# Mutating a minibinder against a CRAL/TRIO N-terminal domain-containing protein

The target was a CRAL/TRIO N-terminal domain-containing protein from Bdelloidea.

Target sequence: MITSSPLFDINQLTTEEQEKFTIVHNELQPNYTSYLQYKLNLELDTKFEKEEEENEWNYELHRFLRARKWNVPHTIKCLVEMIKWRMDNHVDLILEHKPTSDRMNLLQKIVPFVDHGYTKTDRPLYIEKSGLFNVDRLLNSFQPGELIQCHIYWLELHCRLARERSRQTGKHIESFALLHDLNGCKVEMRKVE

Starting binder: MEEILYEMAKAIRYYGRPEVIFVKKGIVVKPEGEDGRKLWYKIMKLVVKGRSKEILKLLEEER

In silico complex, binder last:
Amino acid sequence: MITSSPLFDINQLTTEEQEKFTIVHNELQPNYTSYLQYKLNLELDTKFEKEEEENEWNYELHRFLRARKWNVPHTIKCLVEMIKWRMDNHVDLILEHKPTSDRMNLLQKIVPFVDHGYTKTDRPLYIEKSGLFNVDRLLNSFQPGELIQCHIYWLELHCRLARERSRQTGKHIESFALLHDLNGCKVEMRKVE
Amino acid sequence: MEEILYEMAKAIRYYGRPEVIFVKKGIVVKPEGEDGRKLWYKIMKLVVKGRSKEILKLLEEER
Repeated sequence: MITSSPLFDINQLTTEEQEKFTIVHNELQPNYTSYLQYKLNLELDTKFEKEEEENEWNYELHRFLRARKWNVPHTIKCLVEMIKWRMDNHVDLILEHKPTSDRMNLLQKIVPFVDHGYTKTDRPLYIEKSGLFNVDRLLNSFQPGELIQCHIYWLELHCRLARERSRQTGKHIESFALLHDLNGCKVEMRKVE
Repeated sequence: MEEILYEMAKAIRYYGRPEVIFVKKGIVVKPEGEDGRKLWYKIMKLVVKGRSKEILKLLEEER
């Protein structure tokens, strides 16, 4: 019997959804096994918990099925691409990567943002005053790769917050909300490029 | 910067379907599904260039 989890409960799916979930789950077992072995070889301080890793994998499968409107071939393709992308970009290490963590403090001074609790549907809420964005200061302070790494750090953090909220509430909370306040955008009419 | 924004938009693809909301001068736009990621890319390109009038026009069209 599959243990009930706030992250994923197959019994809350329709019969058709359970069939599609099972197809994706079974088709991707070799990819998951390989990815799990990759993660076990990372030098993280956290203890490996097989049941929790399986719960998080099922959470991801369900989330991607919903994002792809339950299209099985598209979901499988996207998850295979996601695994490669995560390995190529060291995503599983990003939240423990101190240099990136330290750079987020400077980024926050250039790009005003705040985490603002949760939406009415319990999604973590992120508010950014994008209209106050100082492009020149950003490009003088950050290399392109650093900006992408900070972006991934933000995404990982908010996905973790969503999983934590799911555990706290018992609801399936699969994503977060990004609010971009575009007021205050500077006039750049004299610049070319 | 455009290539940086493109890579950032691609990364969003691997986080399911985050809810993306754009607000300016009382206009609120909340695109559905994949349109949120594509609109994010279009809007952020205009933001980094300071194209405030074009942003407002785009939001009015997407309303």

All structures and binding outcomes described here were predicted by computation, and none was measured.

## 1. Position 18

The first mutation was P to V at position 18, where the binder's first strand touched target F176. Predicted binding rose, and the mutant became the incumbent, the design to beat. Valine kept that contact, while neighbouring binder R17 gained a backbone hydrogen bond to target F176. Valine suits strands better than proline does, which probably helped the two backbones pair.

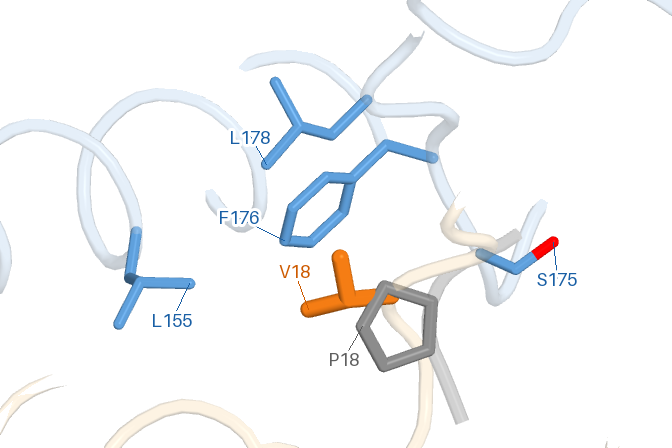
P to V at position 18, with the old side chain gray, the new one orange, and target L155, S175, F176 and L178 blue. These views use one predicted model apiece and draw its polar contacts as dashes; the text goes by what most predictions agree on, which may be fewer bonds.

## 2. Positions 24 and 44

This mutant combined K to R at position 24 with M to K at position 44. The original lysine touched target L182 and hydrogen-bonded to its backbone, and the methionine lay against target H180. In the prediction, the pair looked like a step backward. R24 reached target N183 but lost the hydrogen bond, and K44 exchanged H180 for a salt bridge with target E128. That bridge may not have repaid the cost of placing a charge where a nonpolar side chain had fitted.

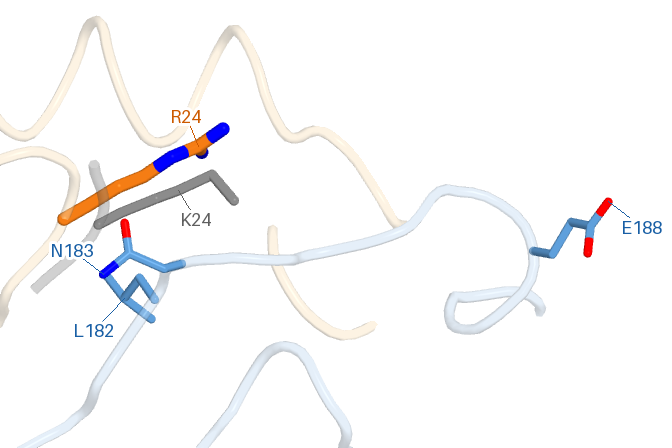
K to R at position 24, beside target L182, N183 and E188.

## 3. Position 17

The binder was changed by R to V at position 17. This loop arginine touched target E174 through F176 and paired with E60, but lay near the target's positive R63 and R163. No net effect on predicted binding followed. Valine rested against target R66, A67 and S175, and relief from repulsion perhaps offset the lost polar bonds.

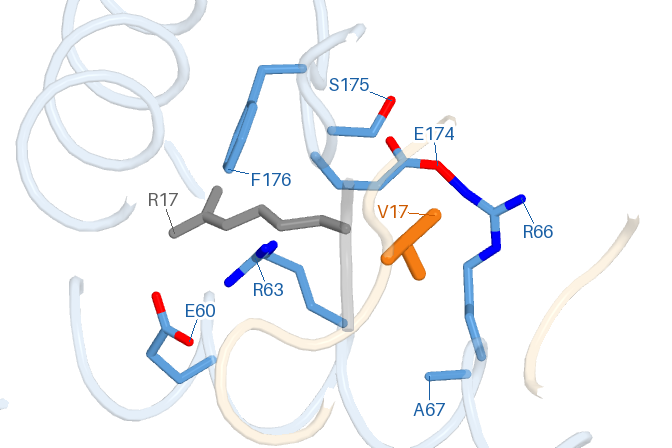
R to V at position 17, among target E60, R63, R66, A67 and E174 through F176.

## 4. Positions 24 and 53

K to R at position 24, beside target L182, returned with K to R at position 53, which had no lasting target partner. The mutant did essentially nothing to modelled binding. R24 again touched target L182 and N183 without the hydrogen bond. Its apparent harmlessness here pointed to K44 as the likelier liability in mutant 2.

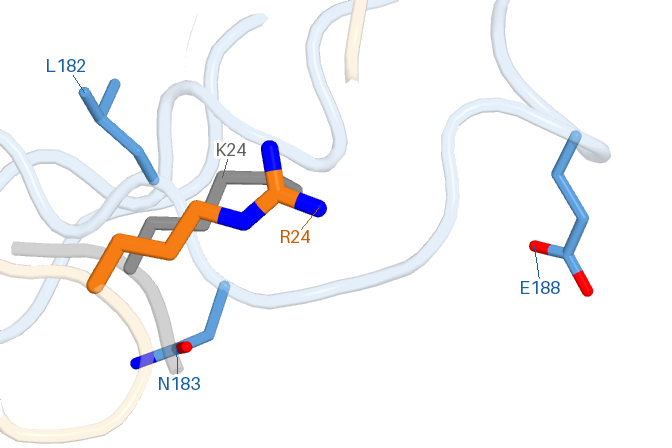
K to R at position 24, with target L182, N183 and E188.

## 5. Positions 15, 34 and 50

The mutations were Y to D at position 15, E to Q at position 34 and G to L at position 50. The tyrosine nestled among target W85, L155, E156 and C159, hydrogen-bonding to E156. The glutamate paired with target R68, and the glycine grazed target V187.

Owing to these changes, the predicted complex weakened greatly. D15 paired with target R86 but faced the negative E156, Q34 lost its partner, and L50 touched target C185 through V187. Losing an aromatic ring while adding repulsion was a plausible cause, though it was not tested alone.

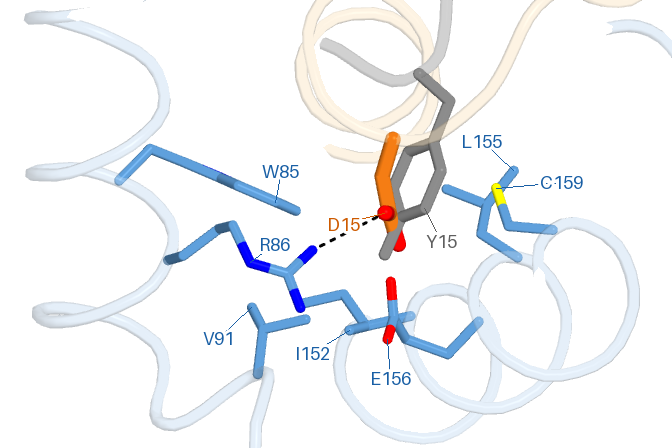
Y to D at position 15, among target W85, R86, L155, E156 and C159.

## 6. Position 51

R to K at position 51 altered a binder loop residue with no persistent target contact. Once it was in the sequence, expected affinity was about unchanged. Lysine likewise found no partner, as might be expected of a conservative exchange outside the main interface.

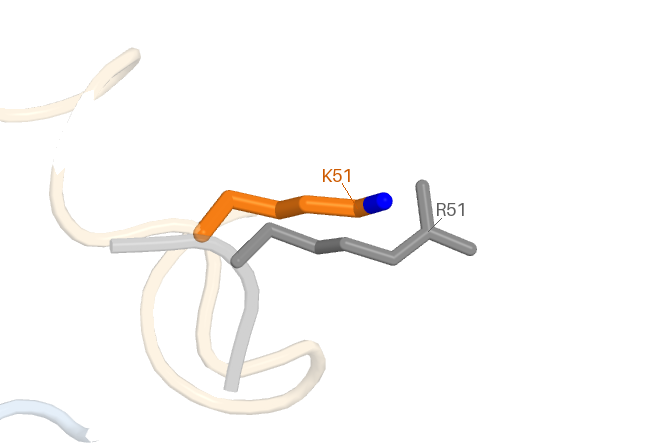
R to K at position 51, with no target residue near enough to draw.

## 7. Positions 24 and 59

K to Y at position 24 accompanied L to S at position 59. The lysine hydrogen-bonded to target L182, which the leucine only brushed. Computed binding dropped sharply. Y24 touched target L182 and N183 without that bond, and S59 made no stable contact. Arginine had made the same exchange harmlessly in mutant 4, so the contacts explained little. The ring may have fitted poorly, or serine may have loosened the binder's third helix.

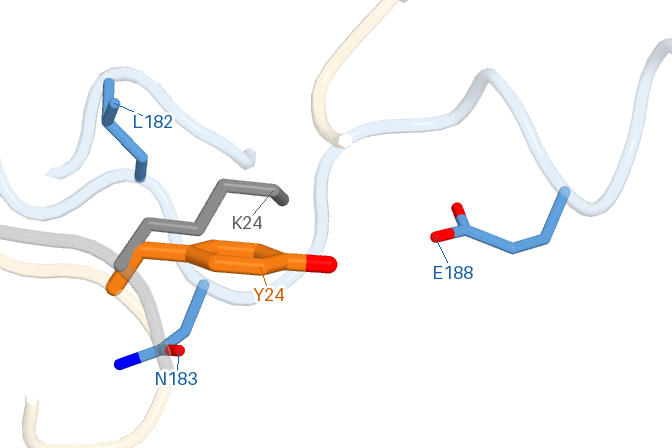
K to Y at position 24, beside target L182, N183 and E188.

## 8. Positions 8 and 19

M to P at position 8 came with E to N at position 19. The methionine touched target L147 and H151, and the glutamate formed a salt bridge with target R123. As modelled, this looked like a long step backward. N19 kept its backbone pairing but lost the bridge. P8 disengaged, and binder E7, A11 and I12 also lost contacts, suggesting that proline had distorted the first helix.

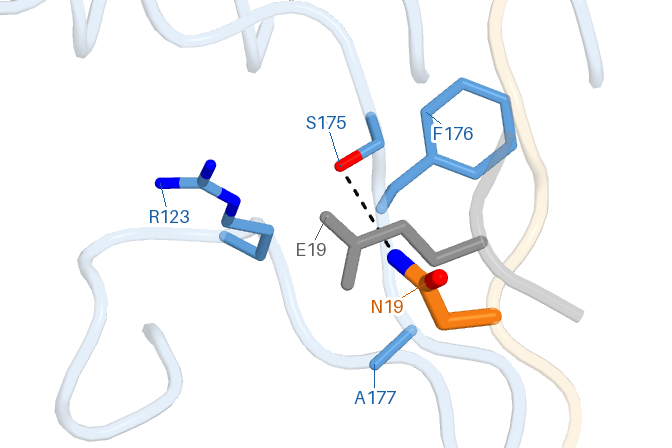
E to N at position 19, with target R123, S175, F176 and A177.

## 9. Positions 19 and 44

The binder was changed by E to D at position 19 and M to I at position 44, whose partners included target R123 and H180, respectively. The prediction showed no net effect on binding. D19 retained the salt bridge and backbone pairing, and I44 still met H180. Preserving charge at one site and nonpolar character at the other apparently sufficed.

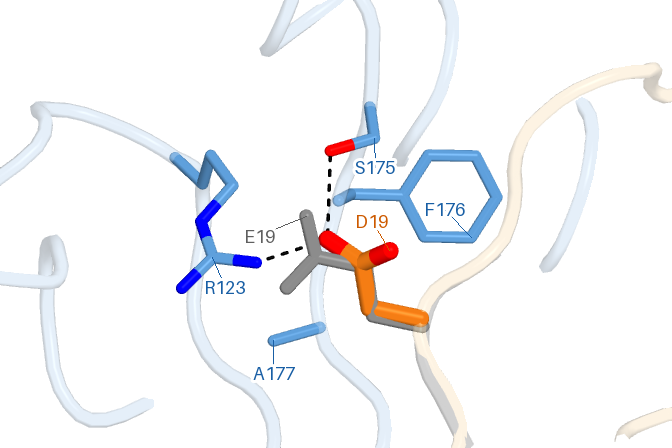
E to D at position 19, with target R123, S175, F176 and A177.

## 10. Positions 16 and 24

G to E at position 16 replaced a loop glycine that skimmed target R63, while K to M at position 24 replaced the lysine on target L182. The mutant improved predicted binding and became the incumbent. E16 lay against target R63, F64 and A67 and formed a salt bridge with R68. M24 still touched L182, without the hydrogen bond. Adding an acid to a basic patch seemed the likelier benefit, but the mutations were not separated.

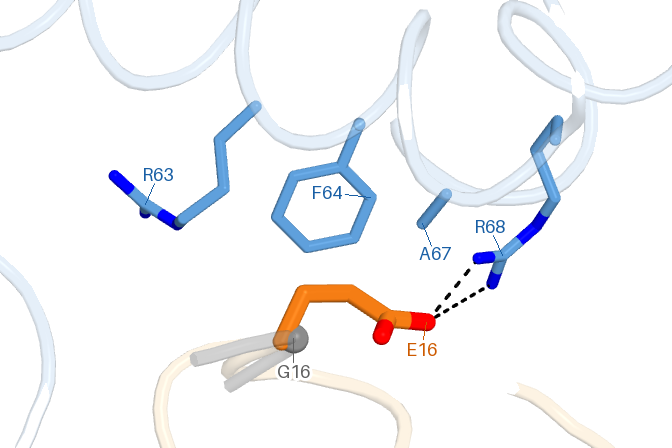
G to E at position 16, among target R63, F64, A67 and R68.

## 11. Positions 11, 14 and 19

This mutant carried A to F at position 11, Y to F at position 14 and E to Y at position 19. On the target, the alanine had touched W85, the tyrosine C78, E81, M82 and W85, and the glutamate R123 and the paired strand. With these mutations, the modelled complex weakened severely. The binder could not be placed reliably, leaving its contacts unknown. Crowding at W85 and loss of the R123 salt bridge were possible causes.

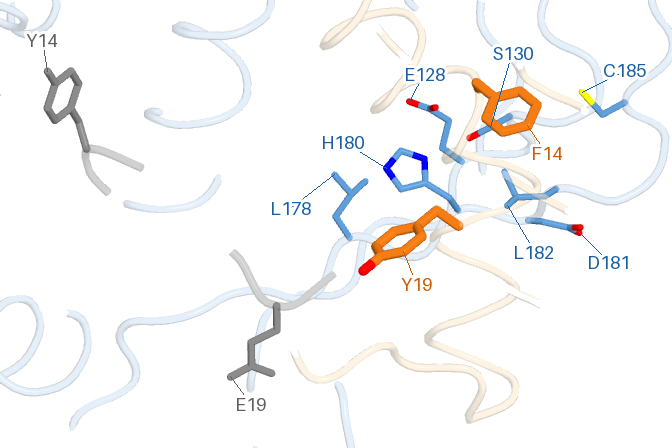
Y to F at position 14 and E to Y at position 19, overlaid on the incumbent's pose, with target E128, S130, L178, H180, D181, L182 and C185.

## 12. Positions 32 and 51

E to T at position 32 joined R to K at position 51. The glutamate had no regular target partner, and the arginine just reached target C185. With both mutations in place, computed affinity was essentially unchanged. Contacts also stayed the same, consistent with both loop sites being peripheral.

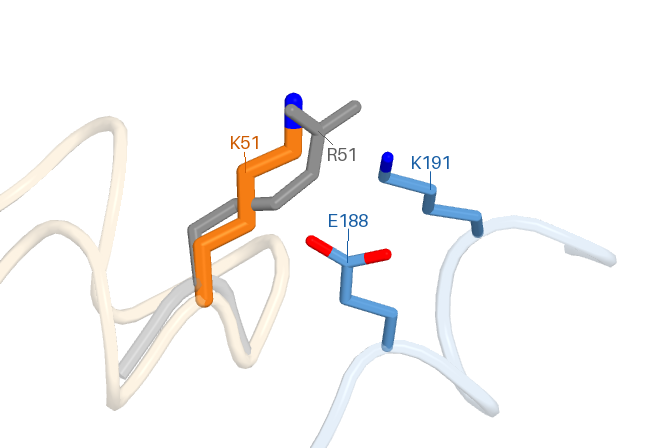
R to K at position 51, with target E188 and K191.

## 13. Positions 12, 31 and 51

The mutations were I to M at position 12, P to R at position 31 and R to K at position 51. The isoleucine touched target H151, whereas the others had little or no target contact. Predicted binding rose, and all three were carried forward in the new incumbent. M12 reached target L155 as well as H151, while R31 and K51 made no lasting contact. Methionine's longer reach plausibly helped. K51 had been neutral before, but a contribution from R31 could not be excluded.

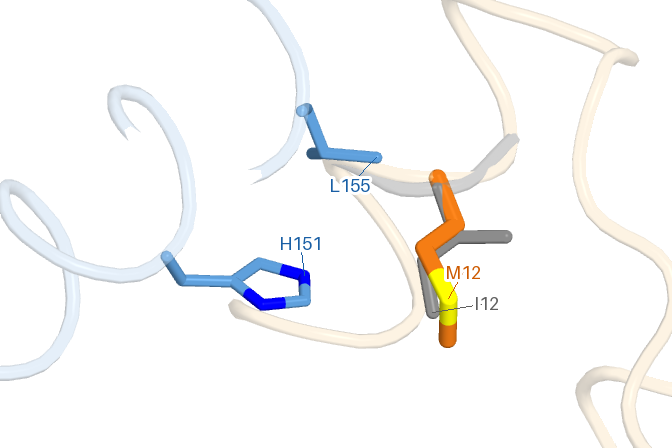
I to M at position 12, beside target H151 and L155.

## 14. Position 14

Y to L at position 14 replaced the ring lying against target C78, E81, M82 and W85. For predicted binding, this looked like a setback. Leucine lost C78 while keeping the others, suggesting that a smaller, nonaromatic side chain covered this patch less well.

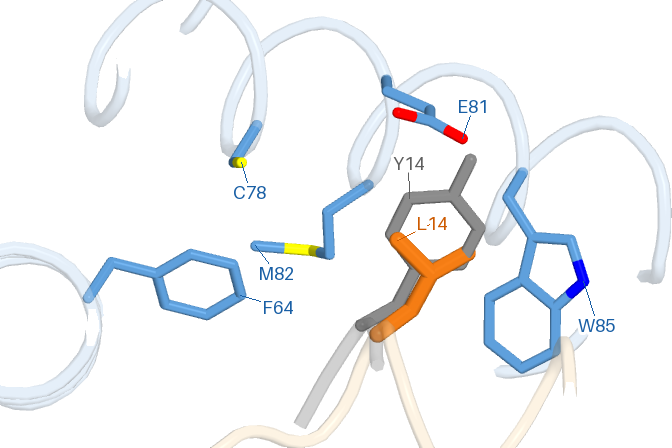
Y to L at position 14, among target F64, C78, E81, M82 and W85.

## 15. Positions 13 and 21

The binder was changed by R to D at position 13 and I to M at position 21. The arginine paired with target E81, near R68. The isoleucine touched target L179 and made backbone hydrogen bonds with L178 and H180. Severe impairment of predicted binding followed, and no dependable arrangement of the complex emerged. Aspartate may have repelled E81, or methionine may have supported the strand less well than isoleucine.

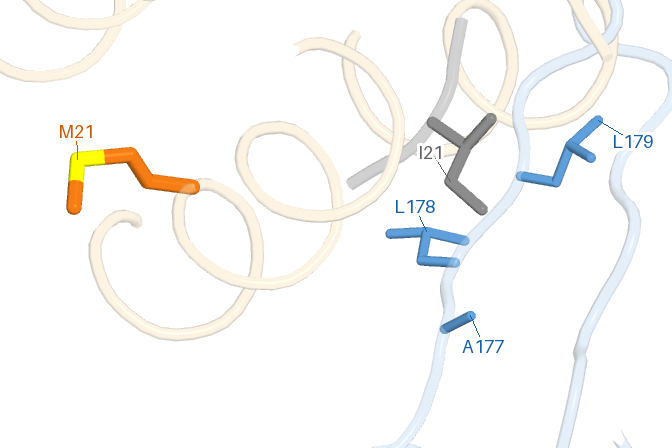
I to M at position 21, overlaid on the incumbent's pose, with target A177, L178 and L179.

## 16. Positions 8, 14 and 15

M to R at position 8 was combined with Y to F at positions 14 and 15. The methionine touched target H151, and both tyrosines lay against target W85. Relative to the incumbent, the mutant greatly reduced modelled binding. R8 added a hydrogen bond to H151, but F14 lost target C78 and F15 lost the hydrogen bond to target E156. The missing hydroxyls, the new charge beside a largely nonpolar surface, or both could have been responsible.

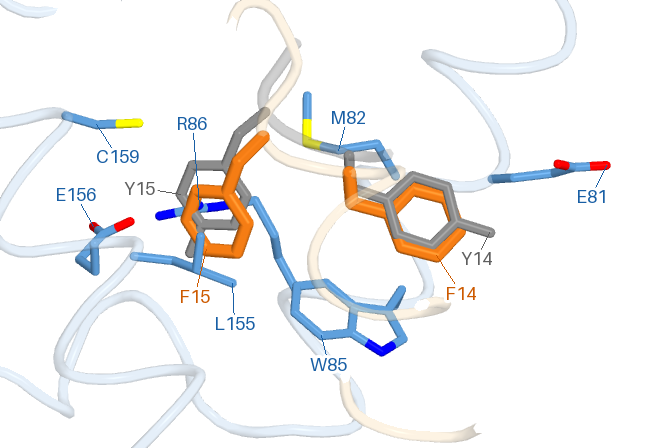
Y to F at positions 14 and 15, among target E81, M82, W85, R86, L155, E156 and C159.

## What the predictions favored

Mutant 13 was the best design overall, predicted to bind far better than the start. It carried M12, E16, V18, M24, R31 and K51.

Final binder: MEEILYEMAKAMRYYERVEVIFVMKGIVVKREGEDGRKLWYKIMKLVVKGKSKEILKLLEEER

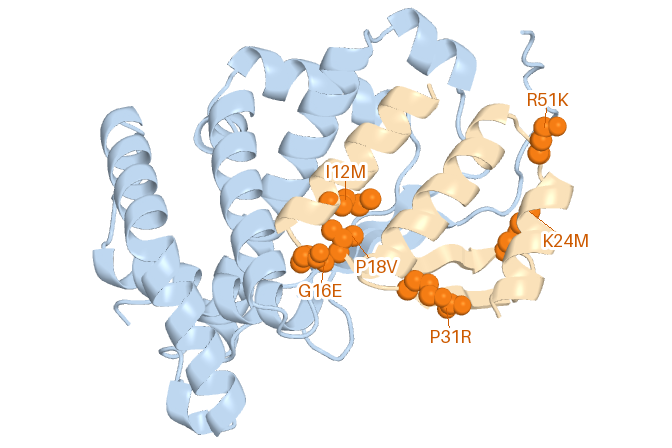
The final complex, with the target pale blue, the binder pale orange, and side chains that differ from the start as orange spheres.

The predictions favored an interface built on the binder's first helix and first strand. The helix did best with tyrosines at positions 14 and 15 against target W85, methionines at 8 and 12 against target H151, a small residue at 11, and arginine at 13 facing target E81. In the connecting loop, glutamate at 16 complemented target R68.

The strand paired with target F176 through L182. It did best with valine at 18, an acid at 19 for target R123, and nonpolar residues at 21 through 24. Nearby, position 44 appeared to suit a nonpolar side chain against target H180. Binder positions 17, 32, 51 and 53 tolerated the substitutions tried.

The predictions disfavored leucine at 14. They also disfavored mutants that put proline in the first helix, added charge at 8 or 44, enlarged 11, reversed the charge at 13, replaced Y15, removed the acid at 19, or combined Y24 with S59. Those mutations came in groups, so their individual costs remained inferences.